Q: The target is the mycobacterial lipoprotein LppV: MKNPYQPTDPAEAANATARLKMMPSLEETEAQLKETIEQIGAKASSLVPSLVWTWHREPSRAGCTPPYEQSDGQLVLMPNYVSDIPIPENSWKPVFEIARDAAAKLGANSIQVFRDSPDNHDVEFFNETGTSIRLGTQKAALISGSTGCRLPRDKK

The starting design is a minibinder of 66 residues: DERREVFRFKRFYEEIVEFLKENKIKAGELKVEDMEKLIKYLEESGVSPSHKQVFRKEFDFLIELE

Backbone model:
Amino acid sequence: MKNPYQPTDPAEAANATARLKMMPSLEETEAQLKETIEQIGAKASSLVPSLVWTWHREPSRAGCTPPYEQSDGQLVLMPNYVSDIPIPENSWKPVFEIARDAAAKLGANSIQVFRDSPDNHDVEFFNETGTSIRLGTQKAALISGSTGCRLPRDKK
Amino acid sequence: DERREVFRFKRFYEEIVEFLKENKIKAGELKVEDMEKLIKYLEESGVSPSHKQVFRKEFDFLIELE
Repeated sequence: MKNPYQPTDPAEAANATARLKMMPSLEETEAQLKETIEQIGAKASSLVPSLVWTWHREPSRAGCTPPYEQSDGQLVLMPNYVSDIPIPENSWKPVFEIARDAAAKLGANSIQVFRDSPDNHDVEFFNETGTSIRLGTQKAALISGSTGCRLPRDKK
Repeated sequence: DERREVFRFKRFYEEIVEFLKENKIKAGELKVEDMEKLIKYLEESGVSPSHKQVFRKEFDFLIELE
């Protein structure tokens, strides 16, 4: 059975909008996220020189999801930062720790593990504001992320 | 397990479970052609444009990883 999504309660929506005004701008958050992803890649390459990272596609903007959908907020979805060579199993733990530590600096201290078996790992670091870093390795190695909902600079 | 795979999509969990069931697709075996079908399925369910973009990003990650 398919249900249409319901709008956020007005009081909750107002509180959510007020929280956005207290956060960094979308542009600042996107820049921090891009730099963080690139730093994870660079540190991983220092451990495993065969890892060479390239961005696949461009970042995209989307309107926010509940409870922010009625605000002027937007979110940036980063493309994948890709190495055609996967992270070797004996390097997974140190690369995971690099990503975890980098995500923690953005306040993304929660973790969801989707896959955790030999040569097949996929994890996400995230927080309540929607900032996320995703790290995966199987046939390729990928770093990605999203800003979470933020106000564009001209809407703050 | 398959519940864990579908859970990765978070906001679309029930819709994706139903799509996979109707099309007899295992969660870890989605292909690019399945993604376009699923996007169309979600649009017909009234999913907003921003949810569609988030889903497409999640799916692109899995496709390139696998």

Where do they meet?

A: Mostly on the target's strands and adjoining loops. From the binder's third helix, V54 and K57 rest on target L77, F61 and L65 lie against target L142, and E58 pairs with target R134. The binder's N-terminal region lies near target Q112, F114 and R115. All structures and effects on binding here are calculated, and only experiments could confirm them.

Q: What comes of the first step, F61H, E64D and E66I?

A: Binder F61 lies on target R134, L142 and S144, E64 hydrogen-bonds to target H56 and N80, and E66 pairs with target R115. Predicted binding is about the same, so the starting design stays. In a shifted pose, H61 hydrogen-bonds to target D122 and R134, D64 pairs with target R57, and I66 touches target Q138. Gains and losses may cancel.

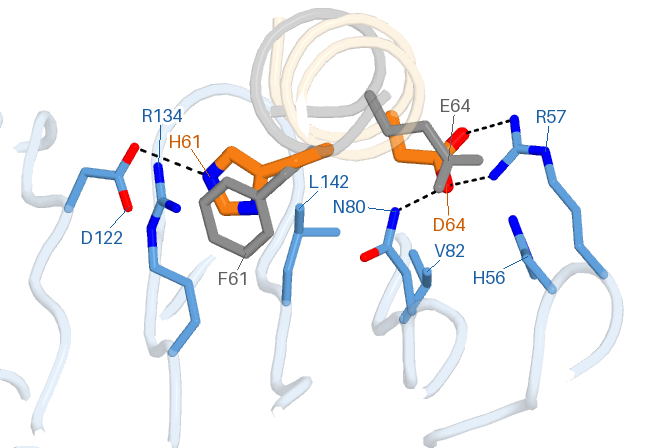
F61H and E64D, old side chains gray and new ones orange, with target residues including R57, D122 and R134 in blue. Only one of the repeated predictions is pictured each time, with dashes for its possible hydrogen bonds; the discussion ignores those that don't recur across predictions.

Q: And H51Y?

A: H51, in the third helix, touches target Y5, T65 and P66. Predicted affinity increases, making this the best design so far. Y51 stays against target T65 and P66, while binder Y41 and G46 gain hydrogen bonds to target K2 and N3. The larger ring may sit better against the proline-containing loop.

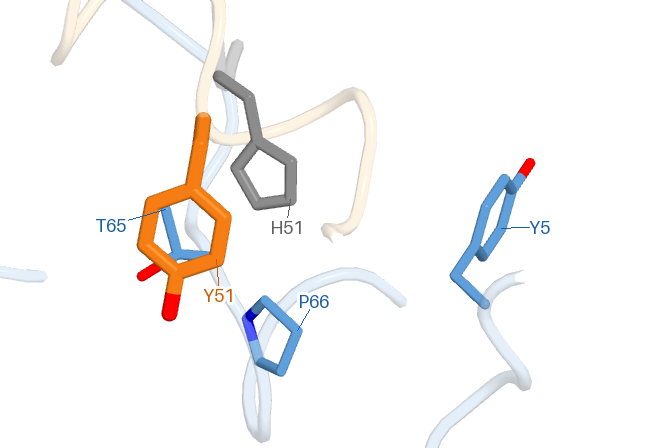
H51Y with target Y5, T65 and P66.

Q: What about G46E on top of that?

A: This loop glycine makes the backbone hydrogen bond to target N3. The variant scores below the best design so far and is dropped. E46 only grazes target P4 and Y5, and the bonds to target K2 and N3 disappear. Glycine's flexibility may let the loop approach more closely.

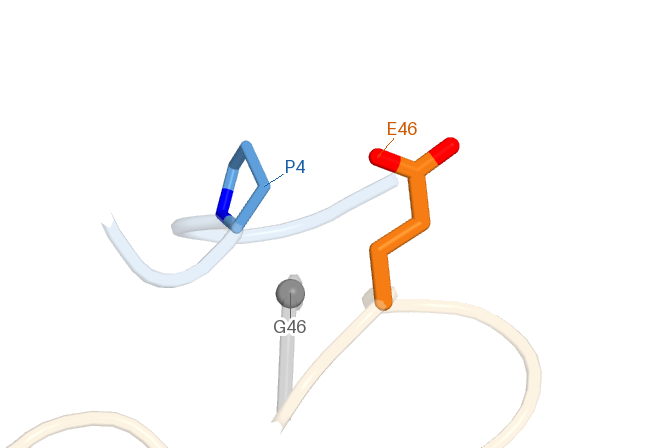
G46E near target P4, with the old binder overlaid on the new pose.

Q: How do R11Q, P49V and Y51T fare together?

A: R11, in the first helix, has no lasting contact. In the third, P49 touches target Y5, and Y51 touches target T65 and P66. The combination is predicted to be strongly deleterious and is discarded. The binder can no longer be placed reliably, so contacts cannot show which substitution is responsible.

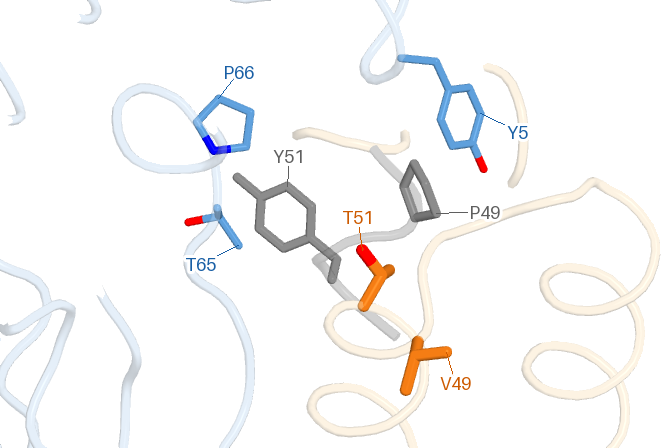
Y51T and P49V with target Y5, T65 and P66.

Q: What does E22Q do?

A: E22 sits in the first helix without a stable target partner. The substitution is predicted to be neutral and is not kept. Q22 finds no partner either, suggesting that this charge matters little to the interface.

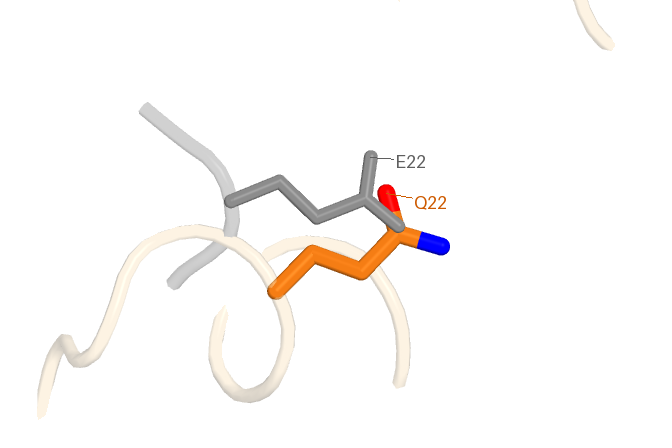
E22Q, with no target residue near enough to show.

Q: And F7Y with V54H?

A: F7, in the N-terminal loop, has no persistent contact at this stage, and V54 brushes target T65, L75 and L77. The pair is superior by the score, and both are carried forward. The pose moves, H54 settles on target L75, and binder Y13 reaches target F114. Y7 makes no lasting contact, but neither substitution can be credited alone.

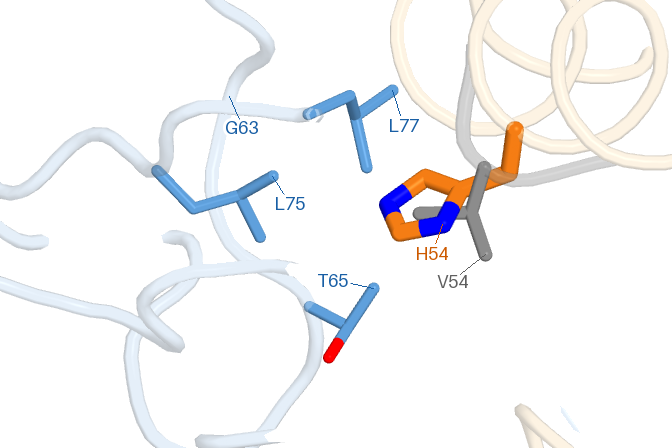
V54H with target G63, T65, L75 and L77.

Q: What happens with Y7M and Y51M?

A: Y7 has no regular partner, while Y51 now leans on target Y5 and T65. Predicted binding is much weaker, so both tyrosines stay. Neither methionine engages the target, and as the pose shifts, binder K10 leaves target Q112 and binder Y13 leaves target F114. That wider disturbance may be the cause.

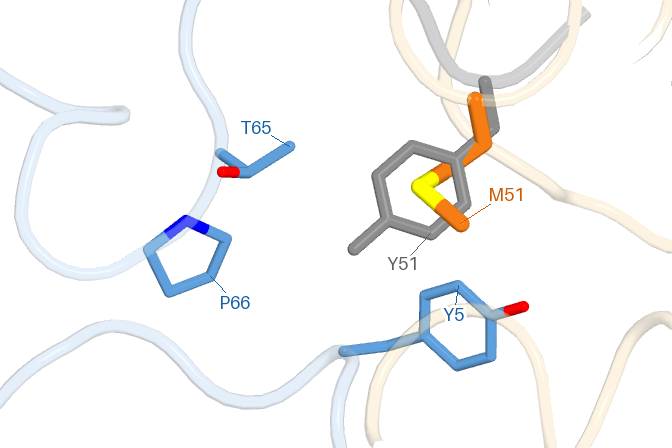
Y51M beside target Y5, T65 and P66.

Q: How about Y51Q, H54I and E66Q?

A: Y51 touches target Y5 and T65, H54 touches target L75, and the C-terminal E66 forms a salt bridge with target R115. This variant scores above the best design so far and replaces it. I54 rests on target L77, Q51 has no stable contact, and Q66 skims target Q138 and K139. Binder F9 also reaches target S146. Isoleucine against leucine is a natural hydrophobic match, though the gain belongs to the whole set. Contact from binder position 51 is evidently dispensable here.

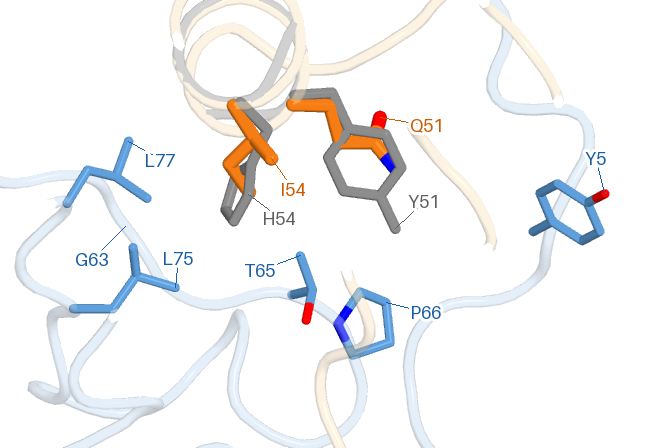
H54I and Y51Q with target Y5, T65, L75 and L77.

Q: What follows from E2I, R8F and Q66E?

A: In the N-terminal loop, E2 grazes target E128 and R8 lies on target F126. Q66 lightly touches target Q138 and K139. Predicted affinity decreases sharply, and none is kept. I2 has no lasting contact, E66 sits much as Q66 does, and F8 takes up target F114. The pose shifts and binder K10 loses target Q112 and F114, perhaps displaced by the new ring.

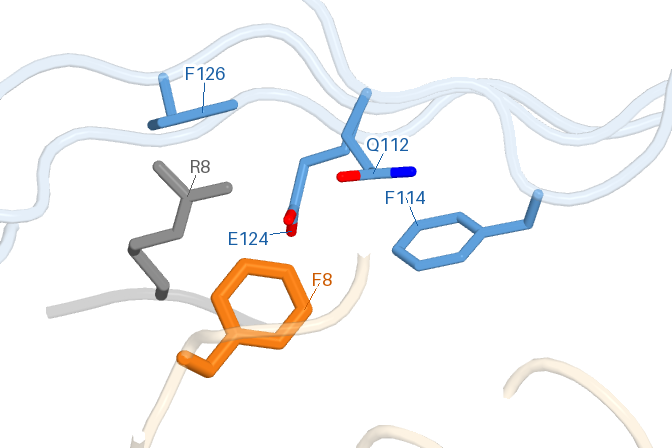
R8F with target Q112, F114, E124 and F126.

Q: And E2I with I54H?

A: E2 starts at the edge of target E128, and I54 on target L77. This pair is far inferior by the score and is dropped. I2 settles against target N127 and E128, and H54 against target L75. The pose changes, with binder R8, F9 and K10 all losing contacts. A hydrophobic residue at position 2 might rearrange that end of the binder, but this step cannot separate the substitutions.

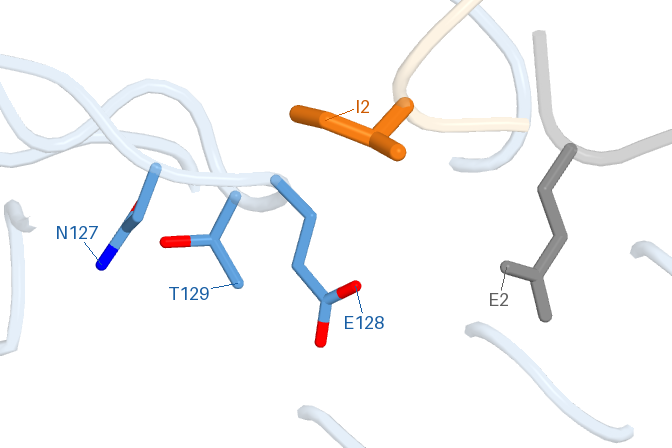
E2I near target N127, E128 and T129, with the old binder overlaid on the new pose.

Q: What does R8F do alone?

A: It replaces the arginine lying on target F126. Predicted binding is far weaker, so R8 stays. Again F8 moves onto target F114, the pose shifts, and binder K10 loses target Q112 and F114. R8F could therefore account for the earlier loss alongside E2I and Q66E. Aromatic rings often pair well, but this pairing seems to disrupt a better arrangement.

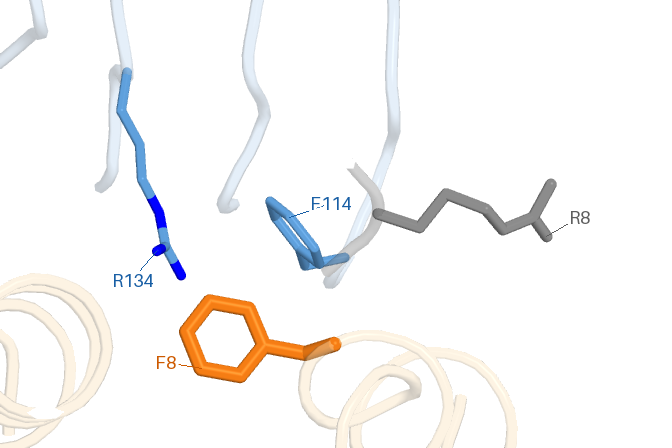
R8F near target F114 and R134, with the old binder superimposed on the new pose.

Q: And I54H alone?

A: I54 rests on target L77. The variant scores about level, and isoleucine is retained. H54 uses target L75 instead, so either leucine appears to serve. This implicates E2I in the earlier paired loss, at least in that combination. Binder R8 also leaves target F126 at no evident cost, so losing that contact probably does not explain R8F.

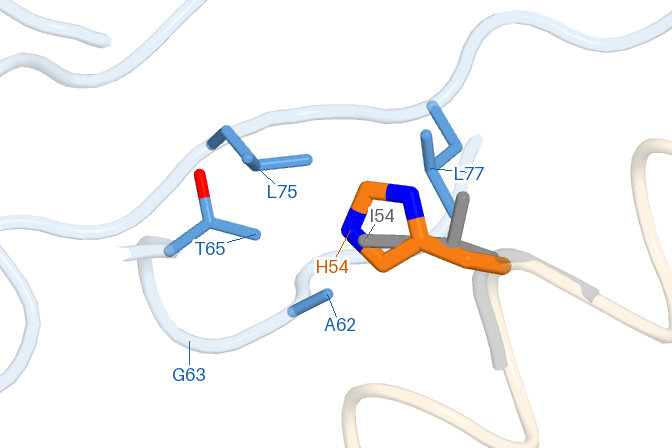
I54H with target A62, T65, L75 and L77.

Q: What is the effect of F61I?

A: F61 covers target R134, L142 and S144. Predicted affinity is essentially unchanged, and F61 stays. I61 still reaches target R134 and L142, while binder K57 gains a hydrogen bond to the backbone of target M78. An aromatic ring seems unnecessary here.

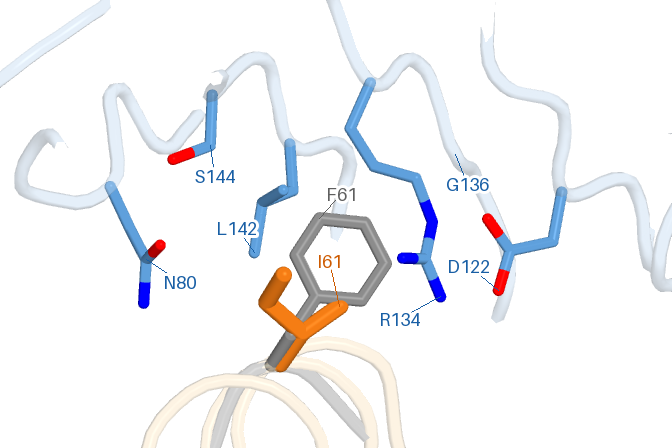
F61I among target R134, L142 and S144.

Q: And D1S?

A: The binder's first residue has no persistent hold on the target. The change is predicted to be neutral and is not adopted. Serine makes no stable contact either, which probably explains the indifference.

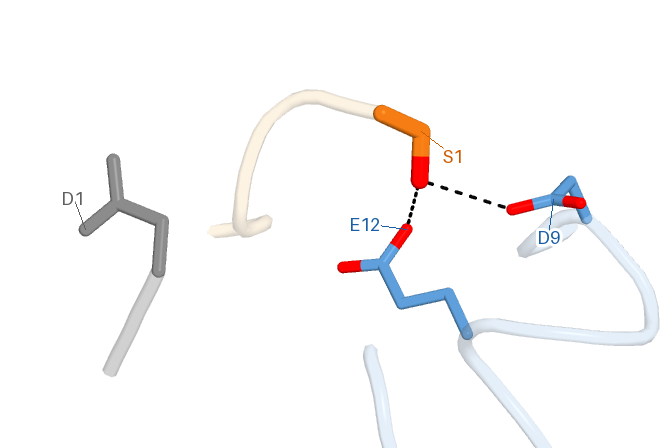
D1S with target D9 and E12, the old binder overlaid on the new pose.

Q: What about K10W?

A: K10, in the first helix, lies along target Q112 and F114. The variant scores far below the best design so far and is discarded. W10 finds no steady partner, and neighbouring binder R8 and F9 lose contacts too. A slender, flexible lysine may fit where a bulky ring cannot, though its charge could also matter.

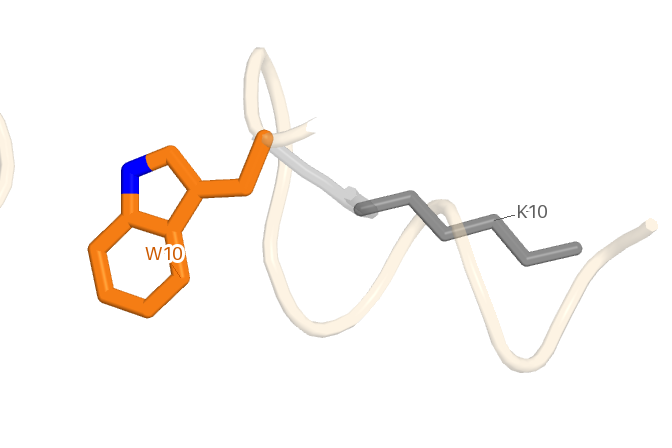
K10W with the old binder superimposed on the new pose and no target residue close enough to show.

Q: How does F9N fare?

A: F9, also in the first helix, touches target L77, E124, S132 and S146. Predicted binding hardly changes, so F9 remains. N9 hydrogen-bonds to target E124. On this largely polar patch, that bond may make up for the lost packing.

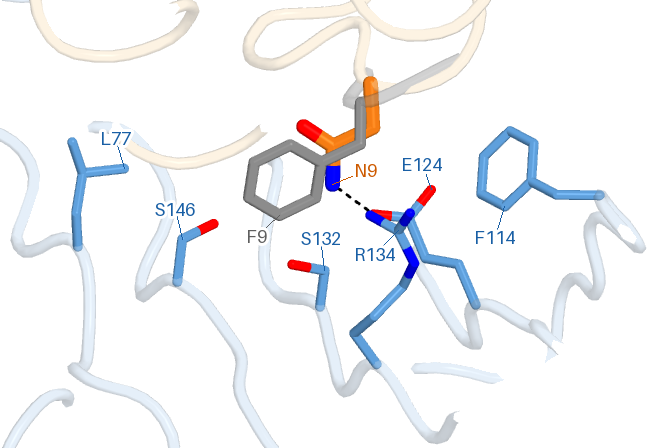
F9N with target L77, E124, S132 and S146.

Q: And F9I, A27F and E64D?

A: F9 occupies that same patch, and A27 is in a loop with no stable contact. E64 hydrogen-bonds to target H56 and N80 and pairs with target R57. The set is predicted to be deleterious and is not kept. I9 touches target F114, E124 and F126, and F27 meets target R115. The shorter D64 keeps target N80 and L142 but loses H56 and R57. Reduced reach may contribute, although E64D is also part of the neutral first step.

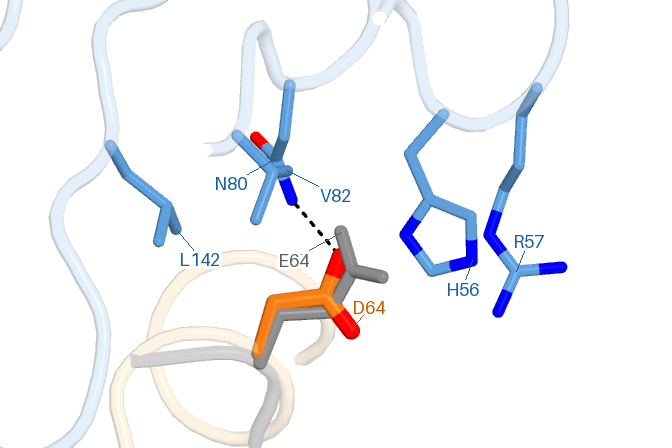
E64D with target H56, R57, N80 and L142.

Q: Which design is best overall?

A: The one carrying F7Y, H51Q, V54I and E66Q: DERREVYRFKRFYEEIVEFLKENKIKAGELKVEDMEKLIKYLEESGVSPSQKQIFRKEFDFLIELQ

Its predicted binding is far stronger than the starting design's, and its interface is modelled with confidence.

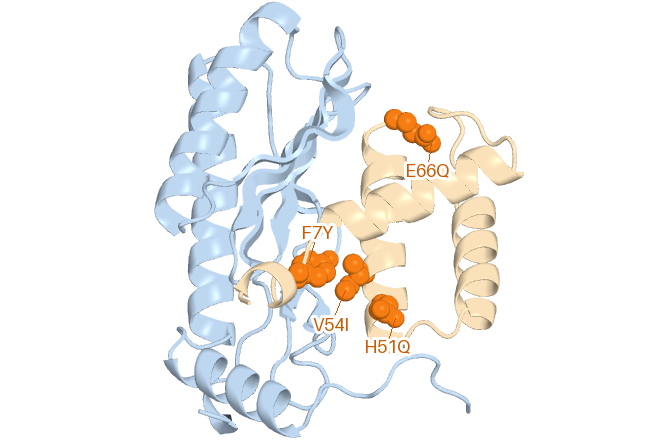
The final complex, with the target pale blue, the binder pale orange and side chains that differ from the start as orange spheres.

Q: What does this target want from a binder?

A: The predictions favor a helix laid against the target's strands, combining hydrophobic packing with polar partners. Binder I54 and K57 cover target L77, while binder F61 and L65 gather around target L142. Histidine also serves at binder position 54, and isoleucine at 61. Acidic side chains meet the arginines: binder E58 pairs with target R134, and binder D60 and E64 with target R57, though no step isolates these salt bridges.

At the binder's other end, the predictions favor keeping R8 and K10, with K10 against target Q112 and binder Y13 on target F114. Binder position 9 accepts either phenylalanine's packing or asparagine's hydrogen bond, and position 51 need not touch the target.

The binder changes to avoid are phenylalanine at 8, tryptophan at 10, glutamate in place of G46, and probably isoleucine at 2. A new hydrophobic contact can come with much weaker predicted binding when its neighbours lose their places.